Client: The target is a DUF3783 domain-containing protein from Clostridium.

Target sequence: MNSSKNILVYGVEPSKILFLNSFFSKNRLPSCNCIDDSMENMIMSDILKDASKNTKCSSSKQSIIIFNNLSQVEMSTAIALIKKVLKPKPIFASITPNSITWTFAQLKEELINEKKFFEGK

Starting nanobody: QVQLQESGGGLVQSGGSLRLSCAASRNDLRFSDMGWYRQAPGNQRELVASIDVLGDAEYVDSVKGRFTISRDIAENTVYLQMNSLNPEDTAVYYCKGEALLPRSLRDYWGKGTQVTVSS

Backbone model:
Amino acid sequence: MNSSKNILVYGVEPSKILFLNSFFSKNRLPSCNCIDDSMENMIMSDILKDASKNTKCSSSKQSIIIFNNLSQVEMSTAIALIKKVLKPKPIFASITPNSITWTFAQLKEELINEKKFFEGK
Amino acid sequence: QVQLQESGGGLVQSGGSLRLSCAASRNDLRFSDMGWYRQAPGNQRELVASIDVLGDAEYVDSVKGRFTISRDIAENTVYLQMNSLNPEDTAVYYCKGEALLPRSLRDYWGKGTQVTVSS
């Protein structure tokens, strides 16, 4: 199983990534790994395998943060730090035994639909 | 299953003080935010105070200087010290925690505790 810790970031502009990485470094959290729409057909396990290699971040209407293999302490700290930099708050999620087998397009769609469901009063 | 349990509510005279406590049933879950909301009859539930894991707190203007939020992160517990209470503070006070479980960030609510401030 993948033992590395990842913070995958979608839809966040590069200047904000710099701020996040500074905060993460001070808090012993991994640096952001960017994902983008060119990766939509990749399975999440493959994305995590190559997370550090090559991707440019760009802003999007809806930003998404996906945690892999972080502890509850690490995730709660990361969420608090991210909420100081990103307004409005992004969708926060973690990789599960189910979602690790999905494509990024499938996971993104599920997270957006889930947000609409819980927010659509 | 996550359960939040409030305590410390009750009846108090105007000008008095109360201390609310809220504890989570699980210690393996770390809340990013914890806080207090209140709802008086006929009103919408409103934020009173919240505090994140970094210790940064937010208050609604009507309670600034009178209420203090604090938390014990290791015990998954949040407190609200309520001083200089007035009848307009009468409401059901709800504890809220925000945590990532199972897959996405979700809000968890307590059942509420009644605070009644008499003149």

Consultant: None of these binders has been made or tested, so the structures and binding effects are all predictions.

Client: Numbering each chain sequentially, nanobody R30 in CDR1 touches target Q72, V73 and S76, and its backbone hydrogen-bonds to Q72. Should R30->T go into affinity maturation?

Consultant: Yes, it is predicted to boost binding and becomes the reference. T30 keeps those contacts and adds a backbone bond to S76, although nanobody D33 loses its salt bridge to target K83. A compact side chain may let the loop settle against this helix.

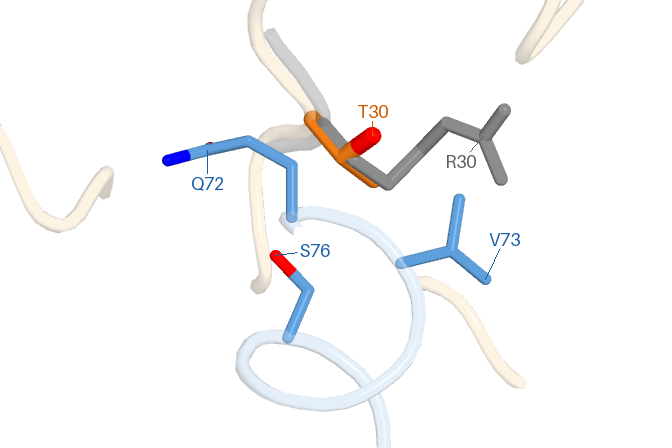
R30->T beside target Q72, V73 and S76, with the old side chain gray, the new one orange and target residues blue. Only one of the repeated predictions is pictured each time, with dashes for its possible hydrogen bonds; the text follows the consensus of the predictions, so the two can differ.

Client: In CDR3, A99 has no steady contact, L100 rests on target F67, I79, F92 and A93, and S104 hydrogen-bonds to target E114. How does A99->V + L100->I + S104->Y rank against the reference?

Consultant: The mutant is predicted to be stronger and becomes the reference. V99 only grazes target Q72, while I100 gives up F92 and gains a backbone bond to Q72. Y104 covers target L111 and E114 and hydrogen-bonds to E110. Its ring plausibly buries more surface, but no mutation can be credited alone.

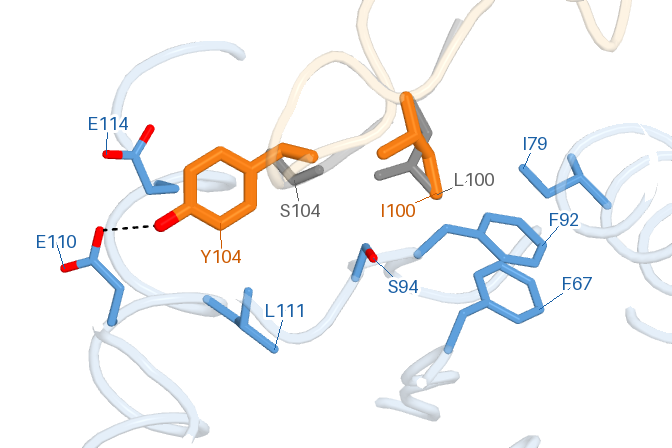
L100->I and S104->Y with target F67, I79, F92, E110, L111 and E114.

Client: T30 has backbone bonds to target Q72 and S76. Does T30->F make the association less stable?

Consultant: Yes, far less stable in the model. F30 touches the same residues but loses both bonds, and those from nanobody S32 and I100 go too. A rigid ring probably displaces the backbone.

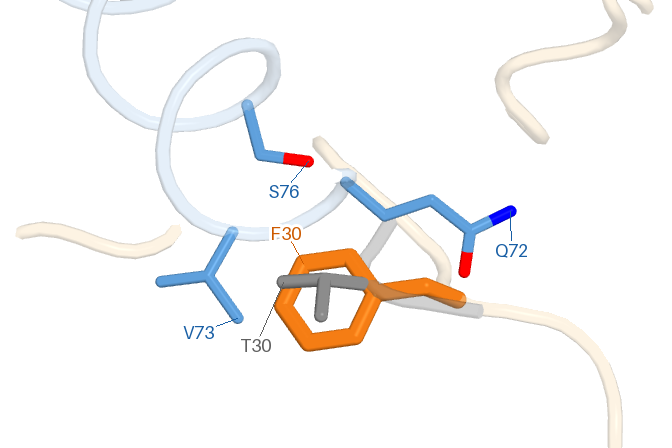
T30->F beside target Q72, V73 and S76.

Client: In CDR2, D52 pairs with target K84 and V53 touches S76 and T77, while I100 occupies the patch around target F67. Should D52->H + V53->I + I100->L go forward?

Consultant: No, it is expected to undermine binding. H52 loses the salt bridge, and I53 adds target V73. L100 adds M75 and F92 but drops the bond to Q72. The lost polar contacts may outweigh the extra packing.

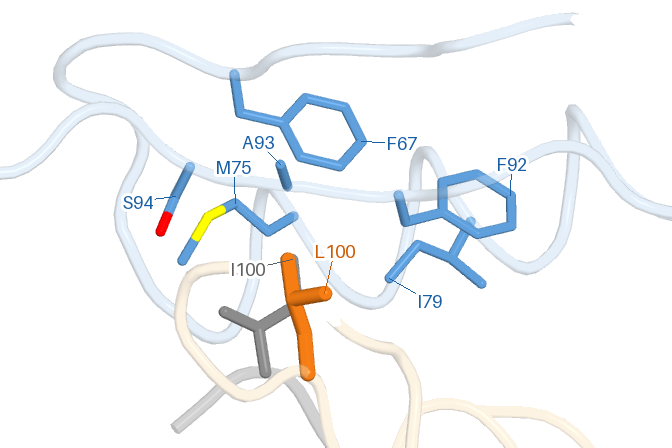
I100->L among target F67, M75, I79, F92 and A93.

Client: Nanobody L105 sits against target I79 and F92 and pairs backbone to backbone with F92. Which binds more strongly, L105->F or the reference?

Consultant: The reference, by a wide predicted margin. The mutant has no reliable pose, so contacts cannot explain the result. CDR3 as it stands may struggle to accommodate the ring.

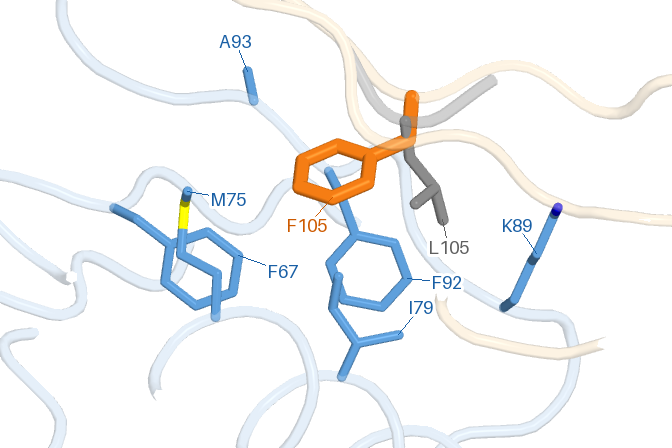
L105->F near target F67, I79, K89 and F92.

Client: Does L105->W, at that same contact with I79 and F92, destabilize the association?

Consultant: Yes, sharply, according to the prediction. W105 still touches F92 but loses I79 and the backbone pairing, and nanobody E98 loses its salt bridge to target K89. The bulky indole may push this loop off the target's strand.

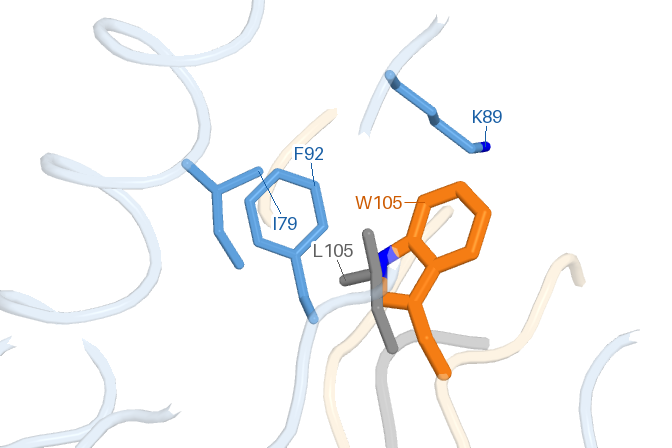
L105->W with target I79, K89 and F92.

Client: L29 grazes target Q72, D33 grazes K83, and I100 touches F67, I79 and A93. Is L29->P + D33->N + I100->P worth taking forward?

Consultant: No, predicted binding falls steeply. P29 rests on Q72, N33 has no steady partner, and P100 keeps only I79. Proline restricts the backbone and has no amide hydrogen to donate, which could explain the loss of position 100's bond to Q72.

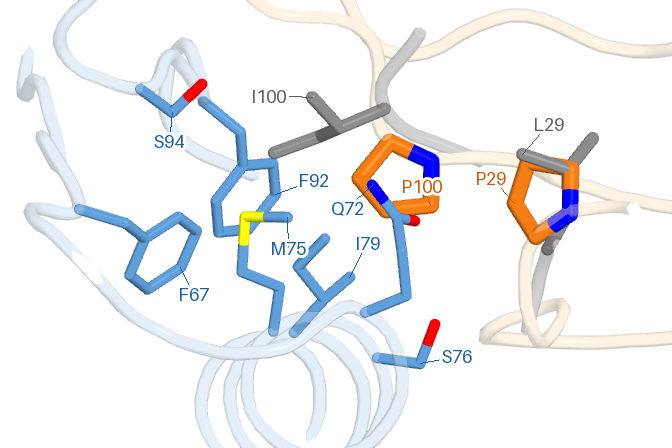
I100->P and L29->P with target F67, Q72, I79 and F92.

Client: Y104 hydrogen-bonds to target E110 and lies on L111 and E114. How does Y104->I compare with the reference?

Consultant: They look equivalent in the model, so Y104 stays. I104 loses the hydrogen bond but keeps L111 and E114 and reaches target I91, K115 and F118. Broader nonpolar contact apparently compensates.

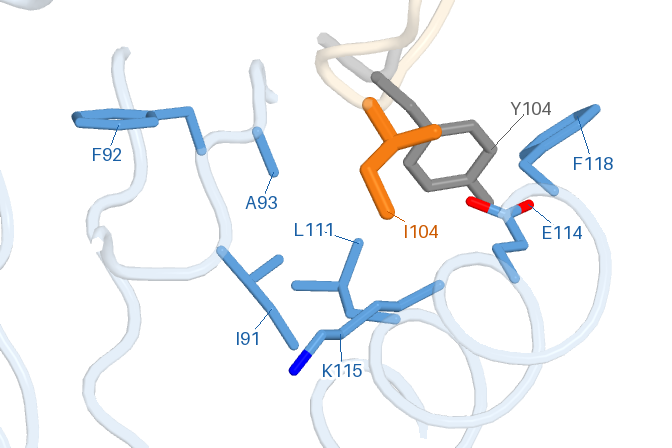
Y104->I among target I91, L111, E114, K115 and F118.

Client: T30 bonds to target Q72 and S76, E98 bridges K83 and K89, and V99 brushes Q72. Does T30->I + E98->D + V99->A make the association less stable?

Consultant: Yes, predicted stability drops. I30 preserves threonine's contacts and A99 still brushes Q72, but D98 reaches only K83. The shorter acid may be the cost, though it is not isolated.

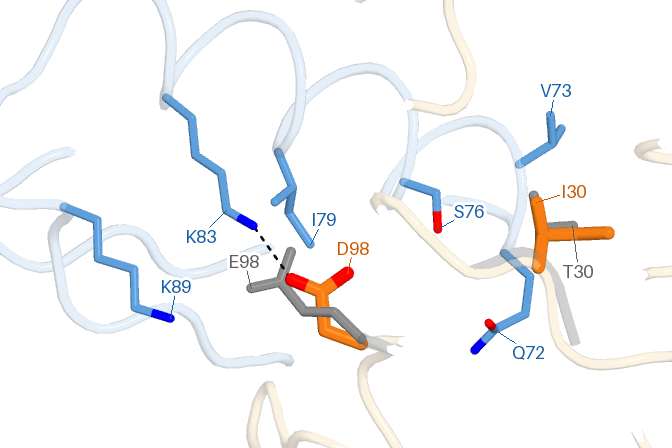
T30->I and E98->D with target Q72, S76, K83 and K89.

Client: L29 and F31 lightly touch target Q72 and S76 respectively, and Y104 bonds to E110. Should L29->F + F31->L + Y104->F advance?

Consultant: No, it is predicted to weaken binding greatly. F29 loses contact, L31 stays marginal, and F104 trades target E110 and L111 for F118 and a backbone bond with F92. Nanobody T30 also loses both backbone bonds, suggesting that its neighbors help shape CDR1.

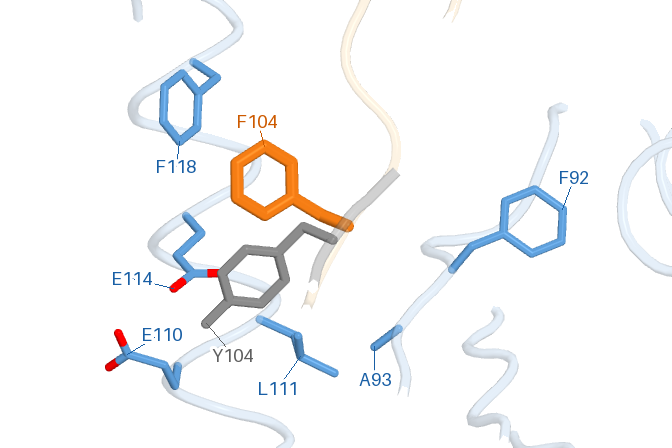
Y104->F with target F92, E110, L111, E114 and F118.

Client: P102 skims target S94 and T96, R103 touches T96 and pairs with the S94 backbone, and L105 contacts I79 and F92. Where does P102->G + R103->L + L105->F rank?

Consultant: The mutant is predicted to bind more strongly and becomes the reference. G102 remains peripheral. L103 keeps the backbone pairing and nestles against target W102, L107 and L111, a hydrophobic patch suited to leucine. F105 holds I79 and F92 without the backbone bond. Since L105->F fared badly alone, its new neighbors probably accommodate it, perhaps through glycine's flexibility.

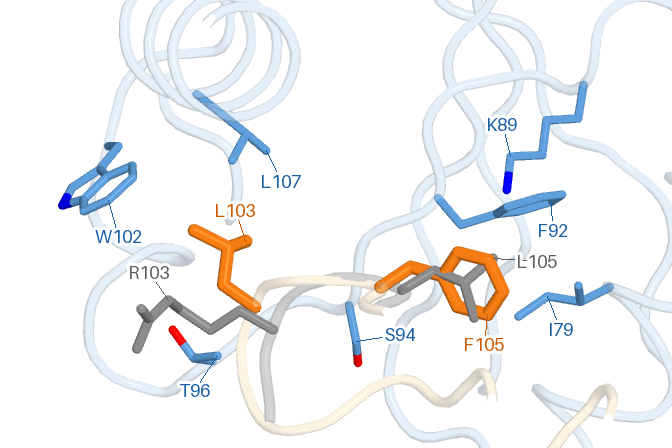
R103->L and L105->F with target I79, F92, S94, W102 and L107.

Client: T30 still bonds to target Q72 and S76. Does restoring arginine with T30->R destabilize the association?

Consultant: No, computed stability is about the same, and T30 stays. R30 loses the S76 bond, while nanobody E98 regains target K89. Threonine's earlier advantage evidently depends on the rest of the binder.

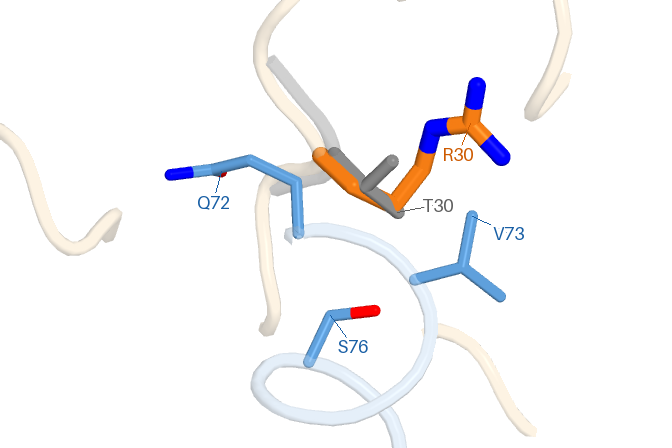
T30->R beside target Q72, V73 and S76.

Client: S32 in CDR1 touches target S76 and I79, with a backbone bond to S76. Does S32->D belong in the maturation round?

Consultant: No, the predicted loss is large. D32 keeps only I79, and nanobody L29, T30 and V53 each lose some hold on the helix. This spot is probably too tight or sheltered for a carboxylate.

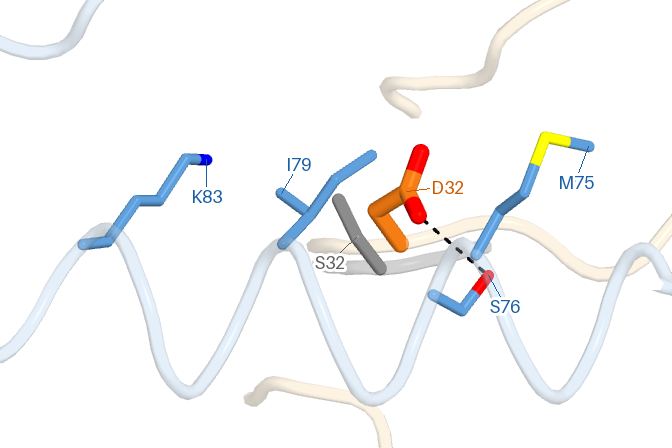
S32->D with target M75, S76, I79 and K83.

Client: I100 contacts target F67, M75, I79, A93 and S94, Y104 bonds to E110, and R106 bridges E114 and touches F118. Which is stronger, I100->H + Y104->M + R106->Y or the reference?

Consultant: The reference is predicted to be much stronger. H100 hydrogen-bonds to target Q72 and S94 but leaves F67, I79 and A93. M104 loses E110, and Y106 replaces the salt bridge with a hydrogen bond. New polar bonds seem a poor exchange for the hydrophobic packing, though any of these mutations could contribute.

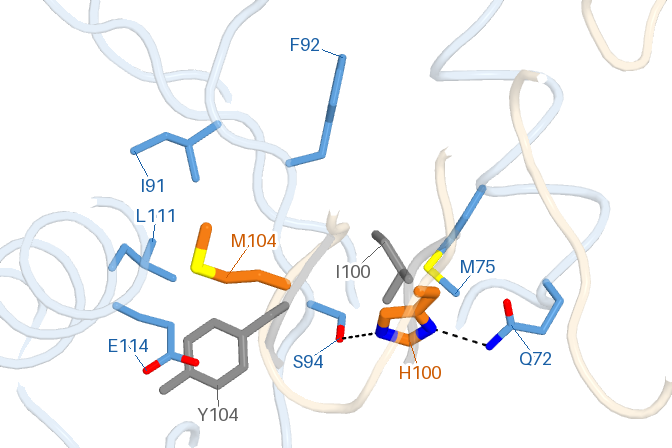
I100->H and Y104->M with target Q72, M75, S94, L111 and E114.

Client: F31 skims target S76, L54 in CDR2 rests on A80 and L81, and R106 pairs with E114. Does F31->L + L54->Q + R106->D loosen the association?

Consultant: Yes, the model makes it far less stable and finds no dependable pose. Any explanation is conjecture, but glutamine puts a polar group on a nonpolar surface, and aspartate could repel E114.

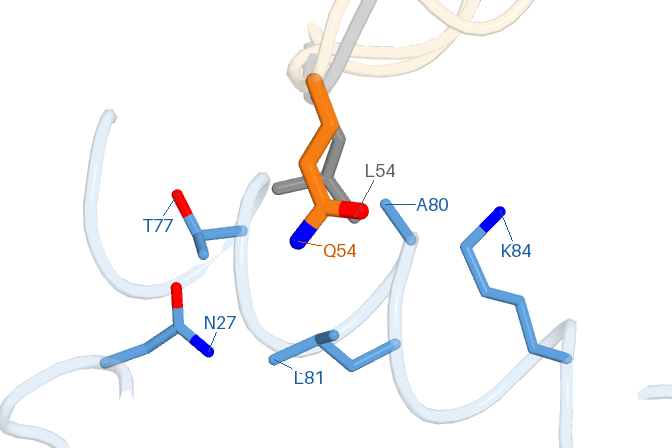
L54->Q, laid onto the reference's pose, near target T77, A80, L81 and K84.

Client: D28 brushes target Q72, L103 sits on W102, L107 and L111, and Y104 covers E110, L111 and E114. Should D28->K + L103->F + Y104->G go forward?

Consultant: No, it is expected to undermine binding severely. K28 has no steady contact. F103 spreads onto target S99, E110 and E114, but G104 scarcely touches anything, and nanobody T30 loses its Q72 bond. The larger ring apparently cannot offset these losses.

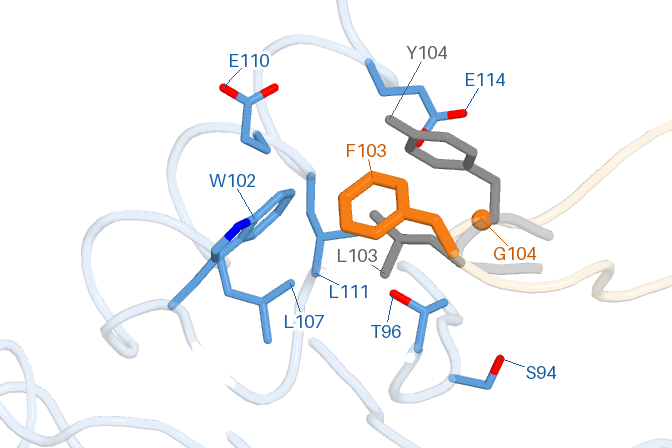
L103->F and Y104->G with target W102, L107, E110, L111 and E114.

Client: F105 lies against target I79 and F92. How does F105->W rank?

Consultant: The reference binds more strongly in the prediction. W105 keeps both contacts and adds target K89 and the F92 backbone bond, so the contacts do not explain the drop. Tryptophan loses in both loop settings, hinting at a size limit.

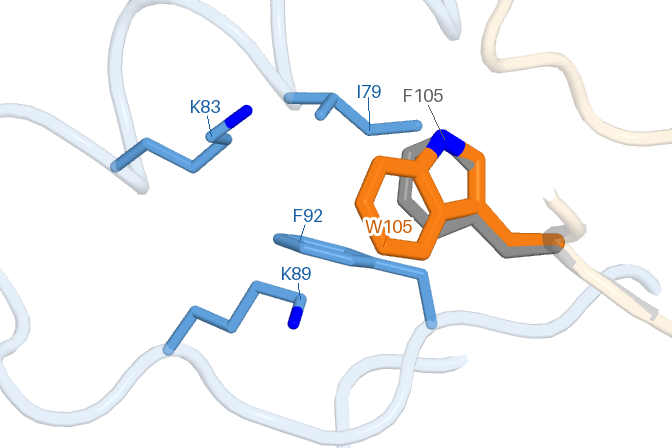
F105->W with target I79, K83, K89 and F92.

Client: L29 rests on target Q72, L103 on W102, L107 and L111, and Y104 bonds to E110. Does L29->E + L103->M + Y104->W make the association less stable?

Consultant: Yes, computed stability falls. E29 only grazes Q72, M103 swaps target L111 for T96, and W104 keeps its packing without the hydrogen bond. Nanobody T30 also loses its Q72 bond. Several small losses may add up.

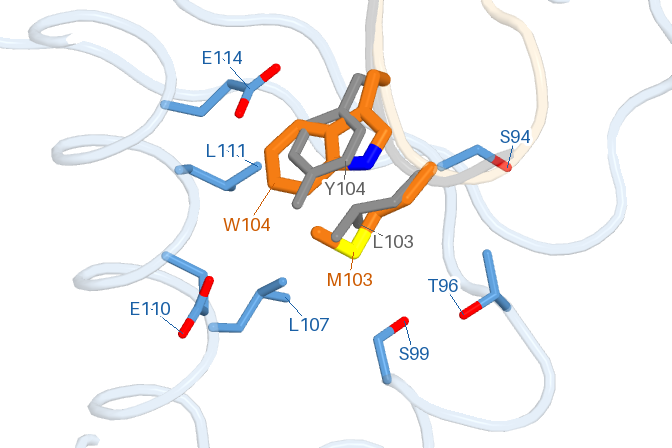
L103->M and Y104->W with target T96, L107, E110, L111 and E114.

Client: D33 forms a salt bridge with target K83. Should D33->Y go into maturation?

Consultant: It is optional, since predicted binding is essentially unaffected, and D33 stays. Y33 hardly contacts K83, while nanobody S32 gains hydrogen bonds to the backbone of target S76 and A80. This salt bridge seems dispensable.

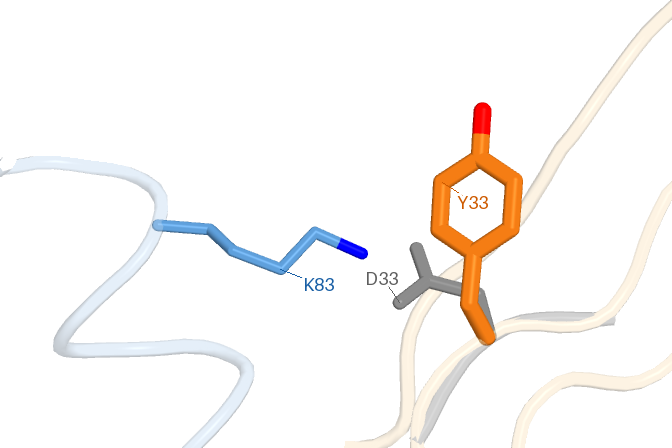
D33->Y beside target K83.

Client: Which design comes out best overall?

Consultant: The one carrying R30->T + A99->V + L100->I + P102->G + R103->L + S104->Y + L105->F. It is predicted to bind far more strongly than the start, with a confidently modelled interface.

Final sequence: QVQLQESGGGLVQSGGSLRLSCAASRNDLTFSDMGWYRQAPGNQRELVASIDVLGDAEYVDSVKGRFTISRDIAENTVYLQMNSLNPEDTAVYYCKGEVILGLYFRDYWGKGTQVTVSS

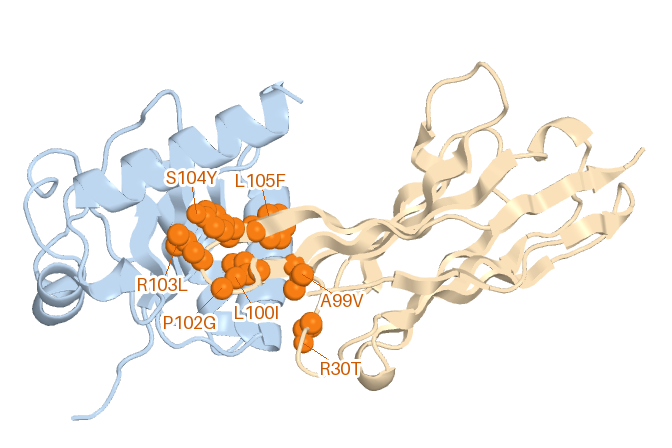
The final complex, with the target pale blue, the nanobody pale orange and side chains that differ from the start as orange spheres.

Client: What does this target want from a binder?

Consultant: The predictions favor a hydrophobic CDR3 with polar support. That means isoleucine at 100 against target F67, M75 and I79, and leucine at 103 against W102, L107 and L111, with its backbone paired to S94. Tyrosine or isoleucine suits 104, over target L111 and E114. At 105, against I79 and F92, leucine works in the original loop, and phenylalanine only alongside G102 and L103.

In CDR1, they favor T30 and a small, neutral S32 holding the backbone close to target Q72 and S76, though arginine also serves at 30 in the final loop setting. The best design keeps nanobody L54 on target A80 and L81, and pairs D52 and D56 with K84, E98 with K83, and R106 with E114, but none of these is varied alone.

The predictions argue against phenylalanine at 30, aspartate at 32 and tryptophan at 105 and, less certainly because other mutations accompany them, proline or histidine at 100 and glycine at 104.